# Changing a nanobody against a PKD domain-containing protein

The target is a PKD domain-containing protein from Galactobacter valiniphilus, possibly just one domain of it.

Target sequence: MASLPIPASALRSQLNGFSLRNANTNIYADGSSHTLNTTILGQSVTITVTPVRYDFGYGDGTSKTTSTPGGPLKDDGFETPTTTGHVYKETGKYSITLTTHYAGTFSVNGGPAQTIPGTATVNSTPMPLQIWRTKHYQVQAACTPGSTAPGCVPPGG

Starting nanobody: QVQLQESGGGLVQPGGSLRLSCAASGSDVPMELMGWYRQDPGKGRELVALINLNGSAIYAGSVKGRFTISRDNAKNTVYLEMSSLKPEDTAVYYCNAGSFDDRGSEEEFWGQGTQVTVSS

The two are predicted to dock like this:
């Protein structure tokens, strides 16, 4: 398992590298199952590796383990908590990390799949993220989920 | 001593177009975040659009689809292309820029504003 050439999952953020303090920041992986073909002792072996665990590090000392990679949202995501996302309490520059755990099966000459014991881990390239505060004056209401006031955290757009 | 200089404001009829520009001077490196806010007299200053170094942008809902923010990192300049202008877009438009220092302290800069007036 550990020596397999498994491509790293790609880290993504909803707004490609920036978000707002106290807003939801959607962070997710662009990873999938992979099929590897090789020859072992003269036989065709197909190895399928499937992600079973994602370990996100948010760069602020917190982390989260998920079984899903998450996915993109249709908007900025500031009002939408996601399974793989995070809320940053301070502005700053963060380095997001991801370790993906793969479970494997193999088949010989197109036969039935058999489980490979153990898992393989693959680290993604760390993803930079900048967290900014909103800059606004005379906000009429406290920023809460669903707020439409401009410049709130989370802002209405 | 970063200084921001807006230009391109003016009077237009409804449905018209304008292009705002804002050049940052006094920095050897591009601003990490640039954007536009606007303010009516007697009201709060509201976000219009923000753009980071990578060209990723966000927009206020009221301008999405009509305004486009862009930047030229070599000139340390941000632009706002405004189309399908409405009377409610009338405001003073302020350029905003920000950078982080190495410890995460945010620095913020504002222009002096440029008037945009949309009236028939």
């Amino acid at each position: 398992m550990a020596s397999l050439p498994i491509p790293a999952s790609a880290l993504r953020s909803q707004l490609n590298g920036f978000s707002l303090r106290n807003a939801n920041t959607n962070i997710y992986a662009d990873g999938s199952s992979h099929t590897l073909n090789t020859t072992i002792l003269g036989q065709s072996v197909t190895i399928t590796v499937t992600p079973v665990r994602y370990d996100f590090g948010y760069g602020d000392g917190t982390s989260k383990t998920t079984s899903t990679p998450g996915g993109p949202l249709k908007d900025d995501g500031f009002e939408t908590p996601t399974t793989t996302g995070h809320v940053y309490k301070e502005t700053g520059k963060y380095s997001i990390t991801l370790t993906t755990h793969y479970a494997g099966t193999f088949s010989v000459n197109g036969g039935p799949a058999q489980t490979i014991p153990g898992t393989a881990t693959v680290n993604s390239t760390p993803m930079p993220l900048q967290i900014w505060r909103t800059k606004h004056y005379q906000v009429q209401a406290a920023c809460t989920p669903g707020s439409t006031a401009p410049g709130c955290v989370p802002p209405g757009g | 001593q970063v200084q921001l200089q807006e230009s391109g404001g003016g009077l237009v009829q409804p449905g018209g177009s304008l292009r705002l520009s804002c050049a940052a001077s006094g920095s050897d490196v591009p601003m990490e975040l640039m954007g536009w806010y606007r303010q009516d007299p007697g009201k709060g200053r509201e976000l219009v659009a923000l753009i980071n170094l990578n060209g990723s942008a966000i927009y206020a809902g009221s301008v999405k689809g009509r305004f486009t923010i862009s930047r030229d990192n070599a000139k340390n300049t941000v632009y706002l292309e405004m189309s399908s202008l409405k009377p409610e877009d009338t405001a003073v438009y302020y350029c905003n820029a920000g950078s982080f220092d190495d410890r995460g302290s945010e620095e913020e800069f504002w222009g002096q504003g440029t008037q945009v007036t949309v009236s028939s």

The site includes the target's L15, N16, F18 and F78, a patch around K93, Q130 and W132, and the stretch from R133 to Y137. Nanobody positions are numbered sequentially along the chain.

All structures and binding changes here are computed predictions, not observations. Each step alters the template, the best design so far, and every change is in the binder.

## Step 1: E32Q

Q: Is E32Q predicted to strengthen or weaken the complex?

A: Neither, so the template stays. In CDR1, E32 forms a salt bridge with the target's K93, hydrogen-bonds to Q130 and rests against W132. The pose shifts, and neutral glutamine keeps all but the salt bridge, which therefore seems dispensable.

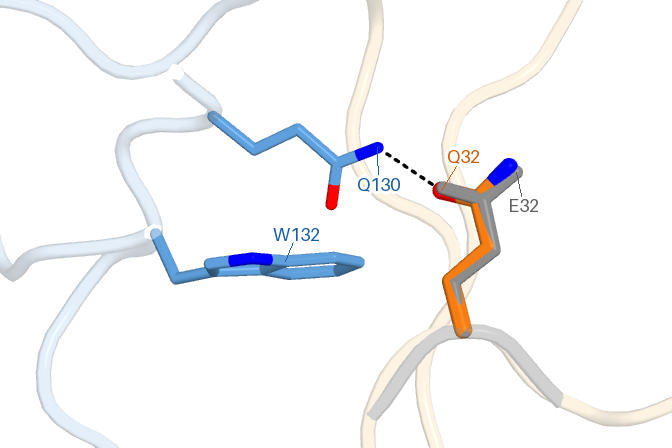
E32Q near target Q130 and W132, with the old binder overlaid on the new pose (old side chain gray, new orange, target residues blue). These views use one predicted model apiece and draw its polar contacts as dashes; the text goes by what most predictions agree on, which may be fewer bonds.

## Step 2: E32R+A57P+F100L

Q: Is the predicted effect of E32R+A57P+F100L on affinity positive, negative or null?

A: Strongly negative, with no reliable placement of the binder. Arginine brings positive charge toward the target's K93. Leucine replaces a CDR3 ring that lies against the target's G92, K93, Q130 and W132. Proline constrains CDR2 at a position with no steady contact. Any of these could be responsible.

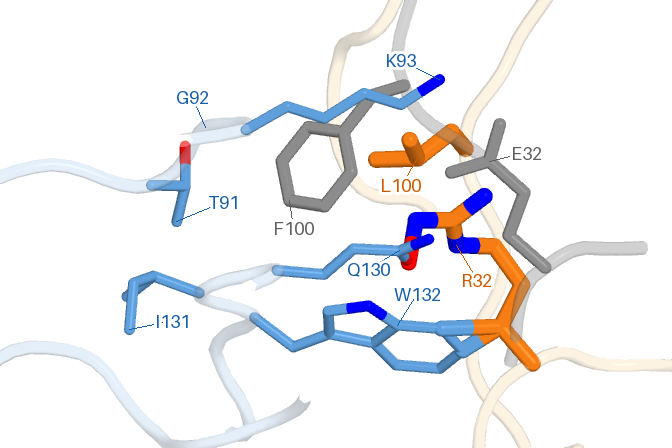
F100L and E32R near target K93, Q130 and W132.

## Step 3: L33Y+G104V+E106W

Q: Is L33Y+G104V+E106W expected to bind worse than the template?

A: Yes, far worse, and its pose is uncertain. In the template, L33 in CDR1 sits against the target's F18 and W132. In CDR3, G104 grazes the target's G92, while E106 contacts W132 and forms a salt bridge with R133. All three replacements add bulk, so crowding is plausible.

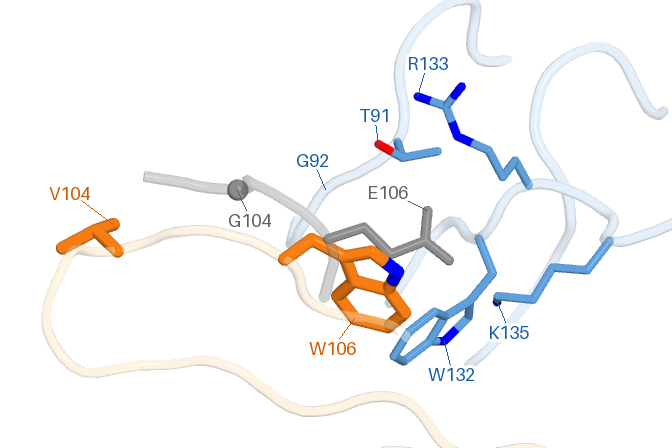
E106W and G104V near target G92, W132 and R133, overlaid on the earlier pose.

## Step 4: G98M+E106W

Q: In which direction does G98M+E106W move predicted binding?

A: Steeply downward, leaving no dependable pose. G98 in CDR3 only brushes the target's W132, which E106 also contacts. Two large side chains may compete for room there, and tryptophan cannot keep the salt bridge to R133. Their effects cannot be separated.

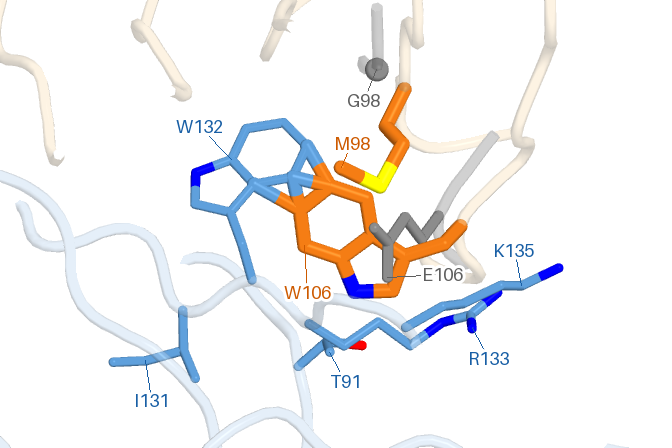
E106W and G98M near target W132, R133 and K135.

## Step 5: L33Y

Q: Does L33Y strengthen or weaken the modelled complex?

A: It weakens it greatly, and no convincing pose emerges. Leucine offers a compact nonpolar surface to the target's F18 and W132, where tyrosine is probably too large or too polar. This change alone could account for step 3.

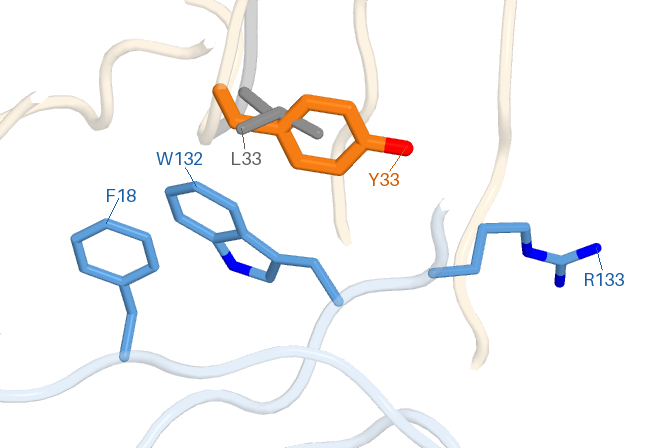
L33Y near target F18, W132 and R133.

## Step 6: S56T+F100N

Q: Is the computed effect of S56T+F100N on affinity positive, negative or null?

A: Strongly negative, with the pose unresolved. S56 in CDR2 hydrogen-bonds to the target's L15 backbone and touches F18; threonine keeps a hydroxyl but adds a methyl group. Asparagine removes F100's broad aromatic surface beside the target's W132. That seems the larger loss, though neither change is tested alone.

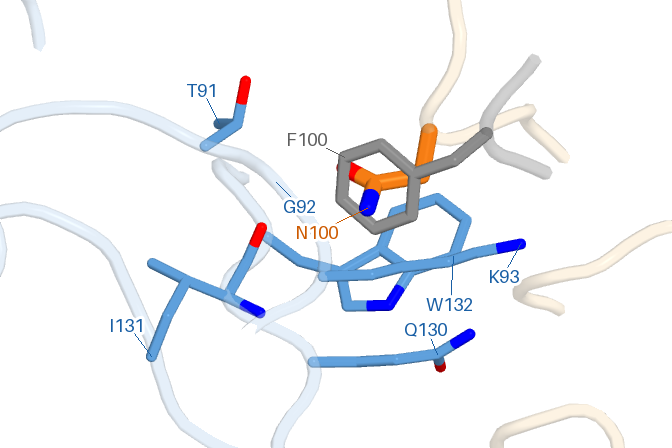
F100N near target G92, K93, Q130 and W132.

## Step 7: E32I+G98E+S99A

Q: Is E32I+G98E+S99A predicted to bind worse than the template?

A: Yes, much worse, without a trustworthy pose. Isoleucine cannot make E32's polar contacts with the target's K93 and Q130. G98 and its CDR3 neighbor S99 only skim the target's W132, and glutamate at 98 may force a charge against that ring. The cause remains open.

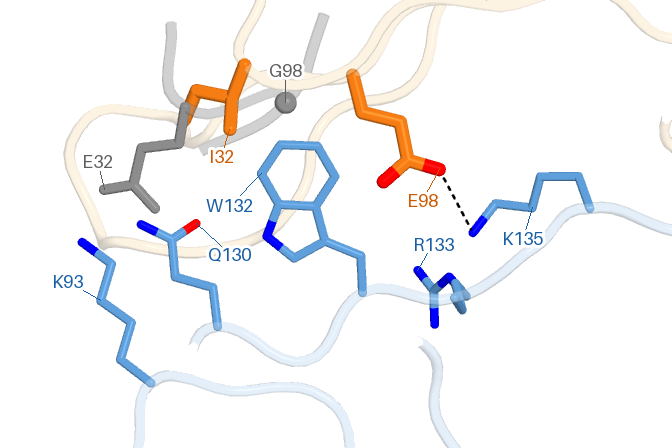
E32I and G98E near target K93, Q130 and W132.

## Step 8: I58R

Q: Which way does I58R move predicted binding?

A: Downward. I58 in CDR2 nestles against the target's L15 and F78, whereas arginine only grazes L15. The pose shifts, the binder's N54 and S56 lose their hydrogen bonds to the N16 and L15 backbone, and framework W110 leaves the target's Y137. A long, charged side chain appears to suit this hydrophobic patch poorly.

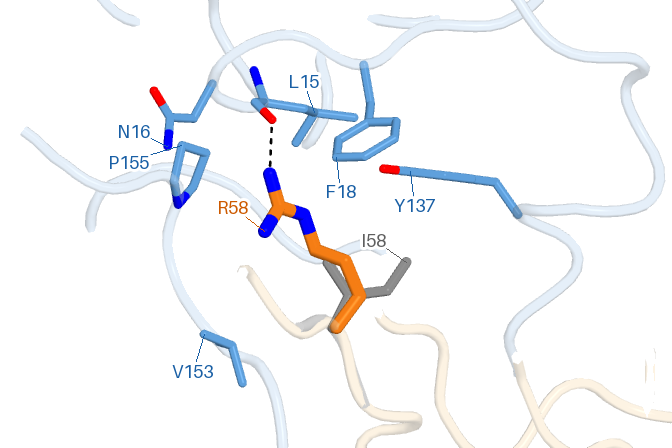
I58R near target L15, N16 and F18, with the old binder overlaid on the new pose.

## Step 9: A57L+Y59Q

Q: Is A57L+Y59Q expected to strengthen or weaken the complex?

A: Neither, so it is not kept. Neither CDR2 position starts with a steady target contact. Leucine now brushes the target's L15 and F18, while glutamine stays uninvolved. The binder's E106 gains a hydrogen bond to the R133 backbone and E32 loses its bond to Q130, which may balance out.

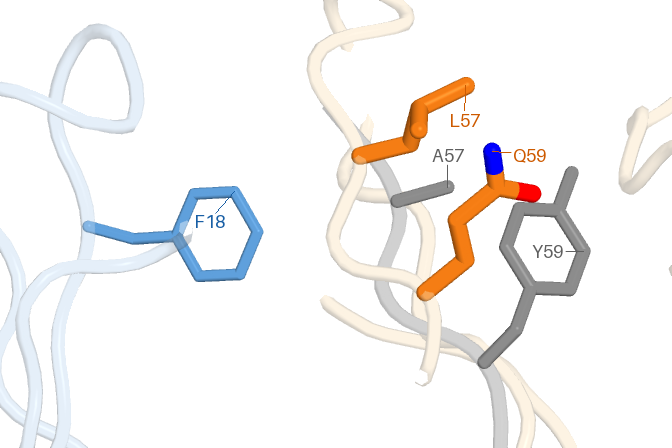
A57L and Y59Q near target F18.

## Step 10: E32K

Q: Is the modelled effect of E32K on affinity positive, negative or null?

A: Strongly negative, and the binder finds no credible position. Glutamine showed that losing the negative charge is tolerated. Lysine reverses it, probably repelling the target's K93, and cannot accept a hydrogen bond from Q130.

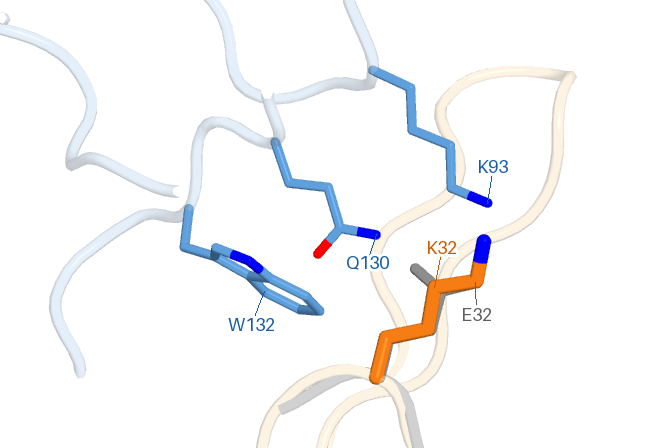
E32K near target K93, Q130 and W132, overlaid on the earlier pose.

## Step 11: E32V+E108Q

Q: Is E32V+E108Q predicted to bind worse than the template?

A: Yes, far worse, with its placement in doubt. Branched, nonpolar valine cannot hydrogen-bond to the target's Q130. E108 in CDR3 lies against the target's K135, and glutamine removes a complementary charge there. Either loss could matter.

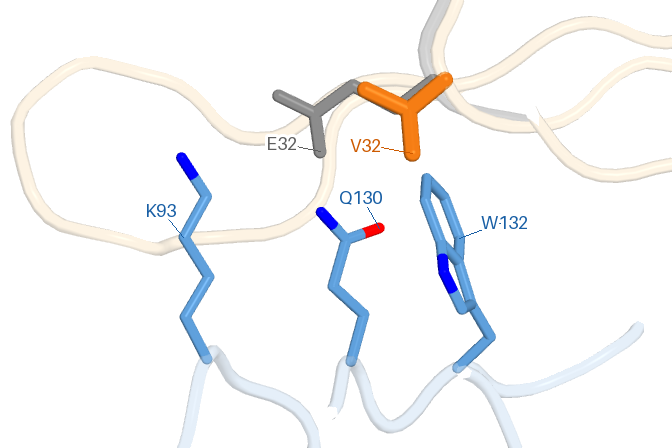
E32V near target K93, Q130 and W132.

## Step 12: N52M+N54L+G98L

Q: In which direction does N52M+N54L+G98L move computed binding?

A: Sharply downward, with no settled pose. Both CDR2 asparagines hydrogen-bond to the target's N16 backbone, and N52 also touches F18. The nonpolar replacements cannot make those bonds, while leucine at 98 adds bulk by the target's W132. No single change can be blamed.

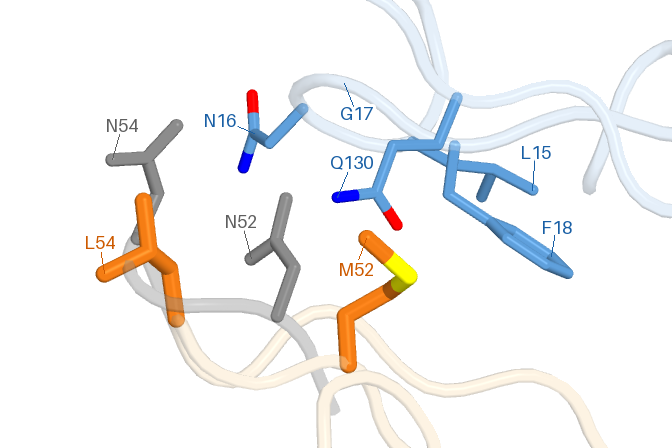
N52M and N54L near target L15, N16 and F18.

## Step 13: E32P+A57D+G98Y

Q: Does E32P+A57D+G98Y strengthen or weaken the predicted complex?

A: It weakens it severely, and the pose is unreliable. Proline removes E32's polar contacts and restricts the CDR1 backbone. Aspartate adds charge at a position without steady contact, and tyrosine may crowd the target's W132. The template is still the starting design.

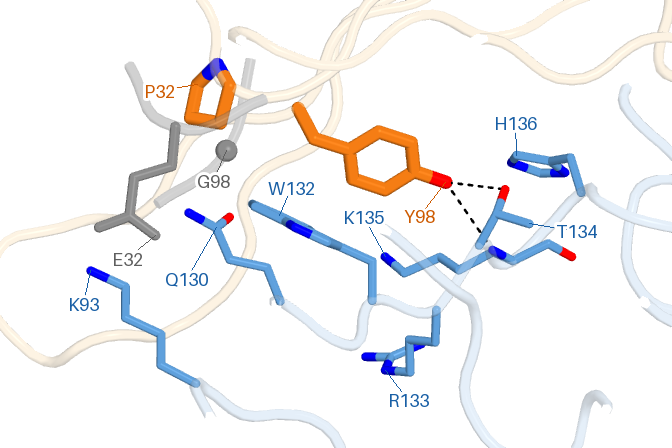
E32P and G98Y near target K93, Q130 and W132.

## Step 14: E32D

Q: Is the predicted effect of E32D on affinity positive, negative or null?

A: Positive, and this becomes the template. Aspartate gives up the salt bridge to the target's K93 but keeps the Q130 hydrogen bond and fits against both Q130 and W132. The binder's W110 loses contact with Y137. The shorter side chain may simply fit more snugly, though the contacts do not fully explain the gain.

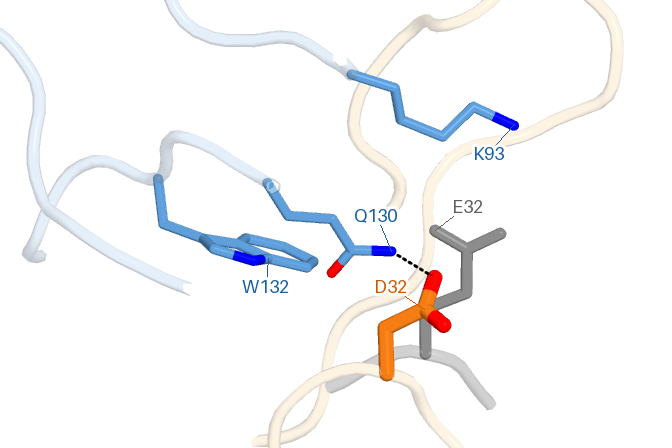
E32D near target K93, Q130 and W132.

## Step 15: N54A+E108D

Q: Is N54A+E108D expected to bind worse than the template?

A: No, better, and both changes join D32 in the template. Alanine loses N54's hydrogen bond to the target's N16 backbone and hardly reaches that residue. However, the binder's S56 gains a bond to N16, and I58 now meets F18. In this template E108 forms a salt bridge with the target's K135, which aspartate keeps with less surface contact. Smaller side chains may let the loops settle better, but the credit cannot be divided.

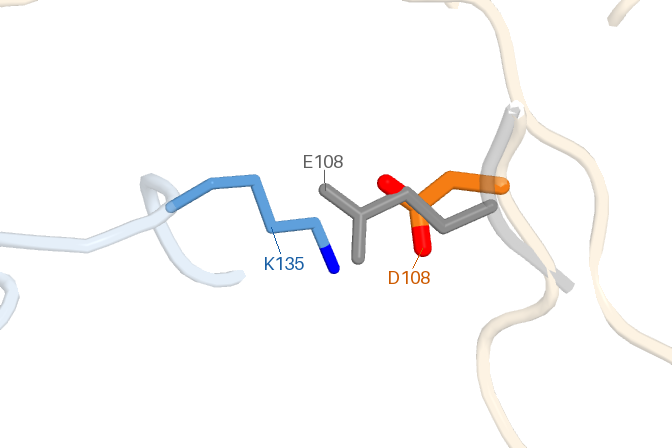
E108D near target K135, with the old binder overlaid on the new pose.

## Step 16: G98M+S99N+E106Q

Q: Which way does G98M+S99N+E106Q move modelled binding?

A: Upward, and all three changes enter the template. Methionine lies against the target's W132, which glycine only brushed, while position 99 remains marginal. E106, by now paired with the target's K135, loses that salt bridge. Q106 keeps the W132 contact, lies along R133 and hydrogen-bonds to its backbone. Elsewhere, the binder's D32 and S56 lose their bonds to Q130 and N16, respectively.

Fuller coverage of W132 may outweigh these losses. G98M also appeared in step 4, so the setback there probably reflects E106W, the pairing or the earlier template.

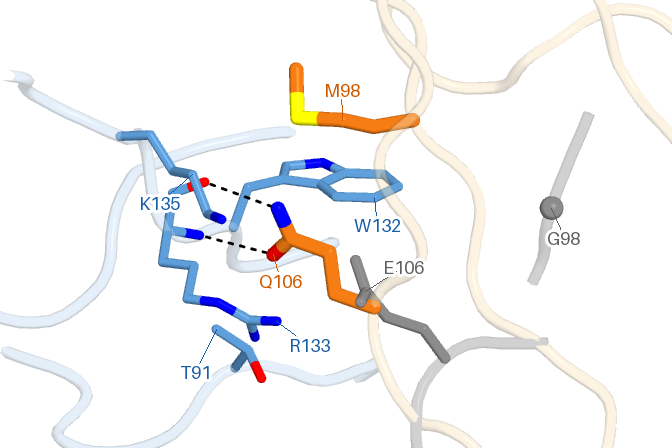
E106Q and G98M near target W132, R133 and K135.

## Step 17: V29F+D102R

Q: Is V29F+D102R predicted to strengthen or weaken the complex?

A: Neither, so the template stays. Position 29 in CDR1 and position 102 in CDR3 make no steady target contact before or after, which probably explains why added bulk and a reversed charge matter so little.

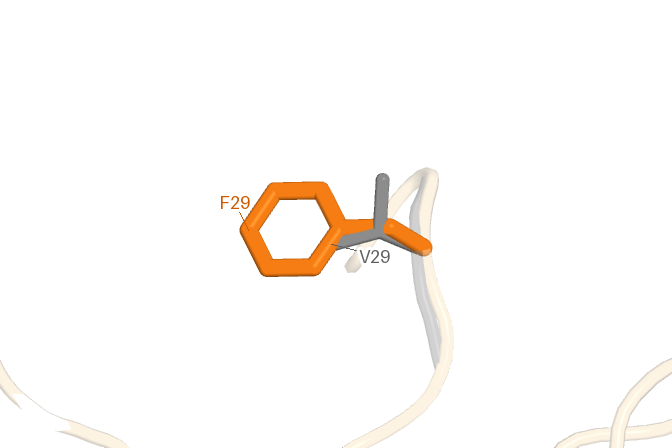
V29F, with the old binder overlaid on the new pose and no target residue close enough to draw.

## The resulting design

The best design comes from step 16 and carries E32D+N54A+G98M+S99N+E106Q+E108D. It is predicted to bind far better than the start, with a confidently modelled interface.

Final nanobody: QVQLQESGGGLVQPGGSLRLSCAASGSDVPMDLMGWYRQDPGKGRELVALINLAGSAIYAGSVKGRFTISRDNAKNTVYLEMSSLKPEDTAVYYCNAMNFDDRGSQEDFWGQGTQVTVSS

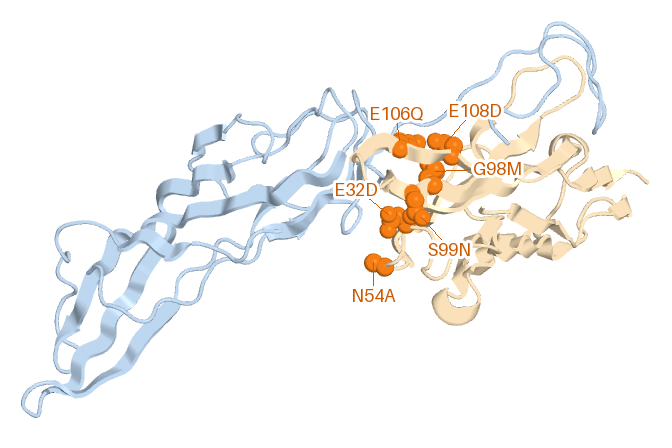
The final complex, with the target pale blue, the binder pale orange and the changed side chains as orange spheres.

## What this target wants

The predictions favor close coverage of the target's W132, here by the binder's D32, L33, M98, F100 and Q106. Position 32 does best with a short acidic side chain and needs no salt bridge to K93. Position 33 suits a compact hydrophobe. Flexible methionine at 98, aromatic F100 and polar Q106 work together, though none is tested alone.

The target's L15, F18 and F78 favor a hydrophobic partner such as I58. Beside it, the binder's small polar N52 and S56 bond to the target backbone, while 54 can be alanine. In the framework, Y37 bonds to the target's K135 backbone, and R45 pairs backbone to backbone with Y137. D108 is retained, but its salt bridge is not among the final contacts.

The predictions argue against lysine at 32, tyrosine at 33 and arginine at 58. Combinations that put a nonpolar residue at 32, remove the ring at 100 or place tryptophan at 106 also fare poorly, although those changes are never isolated.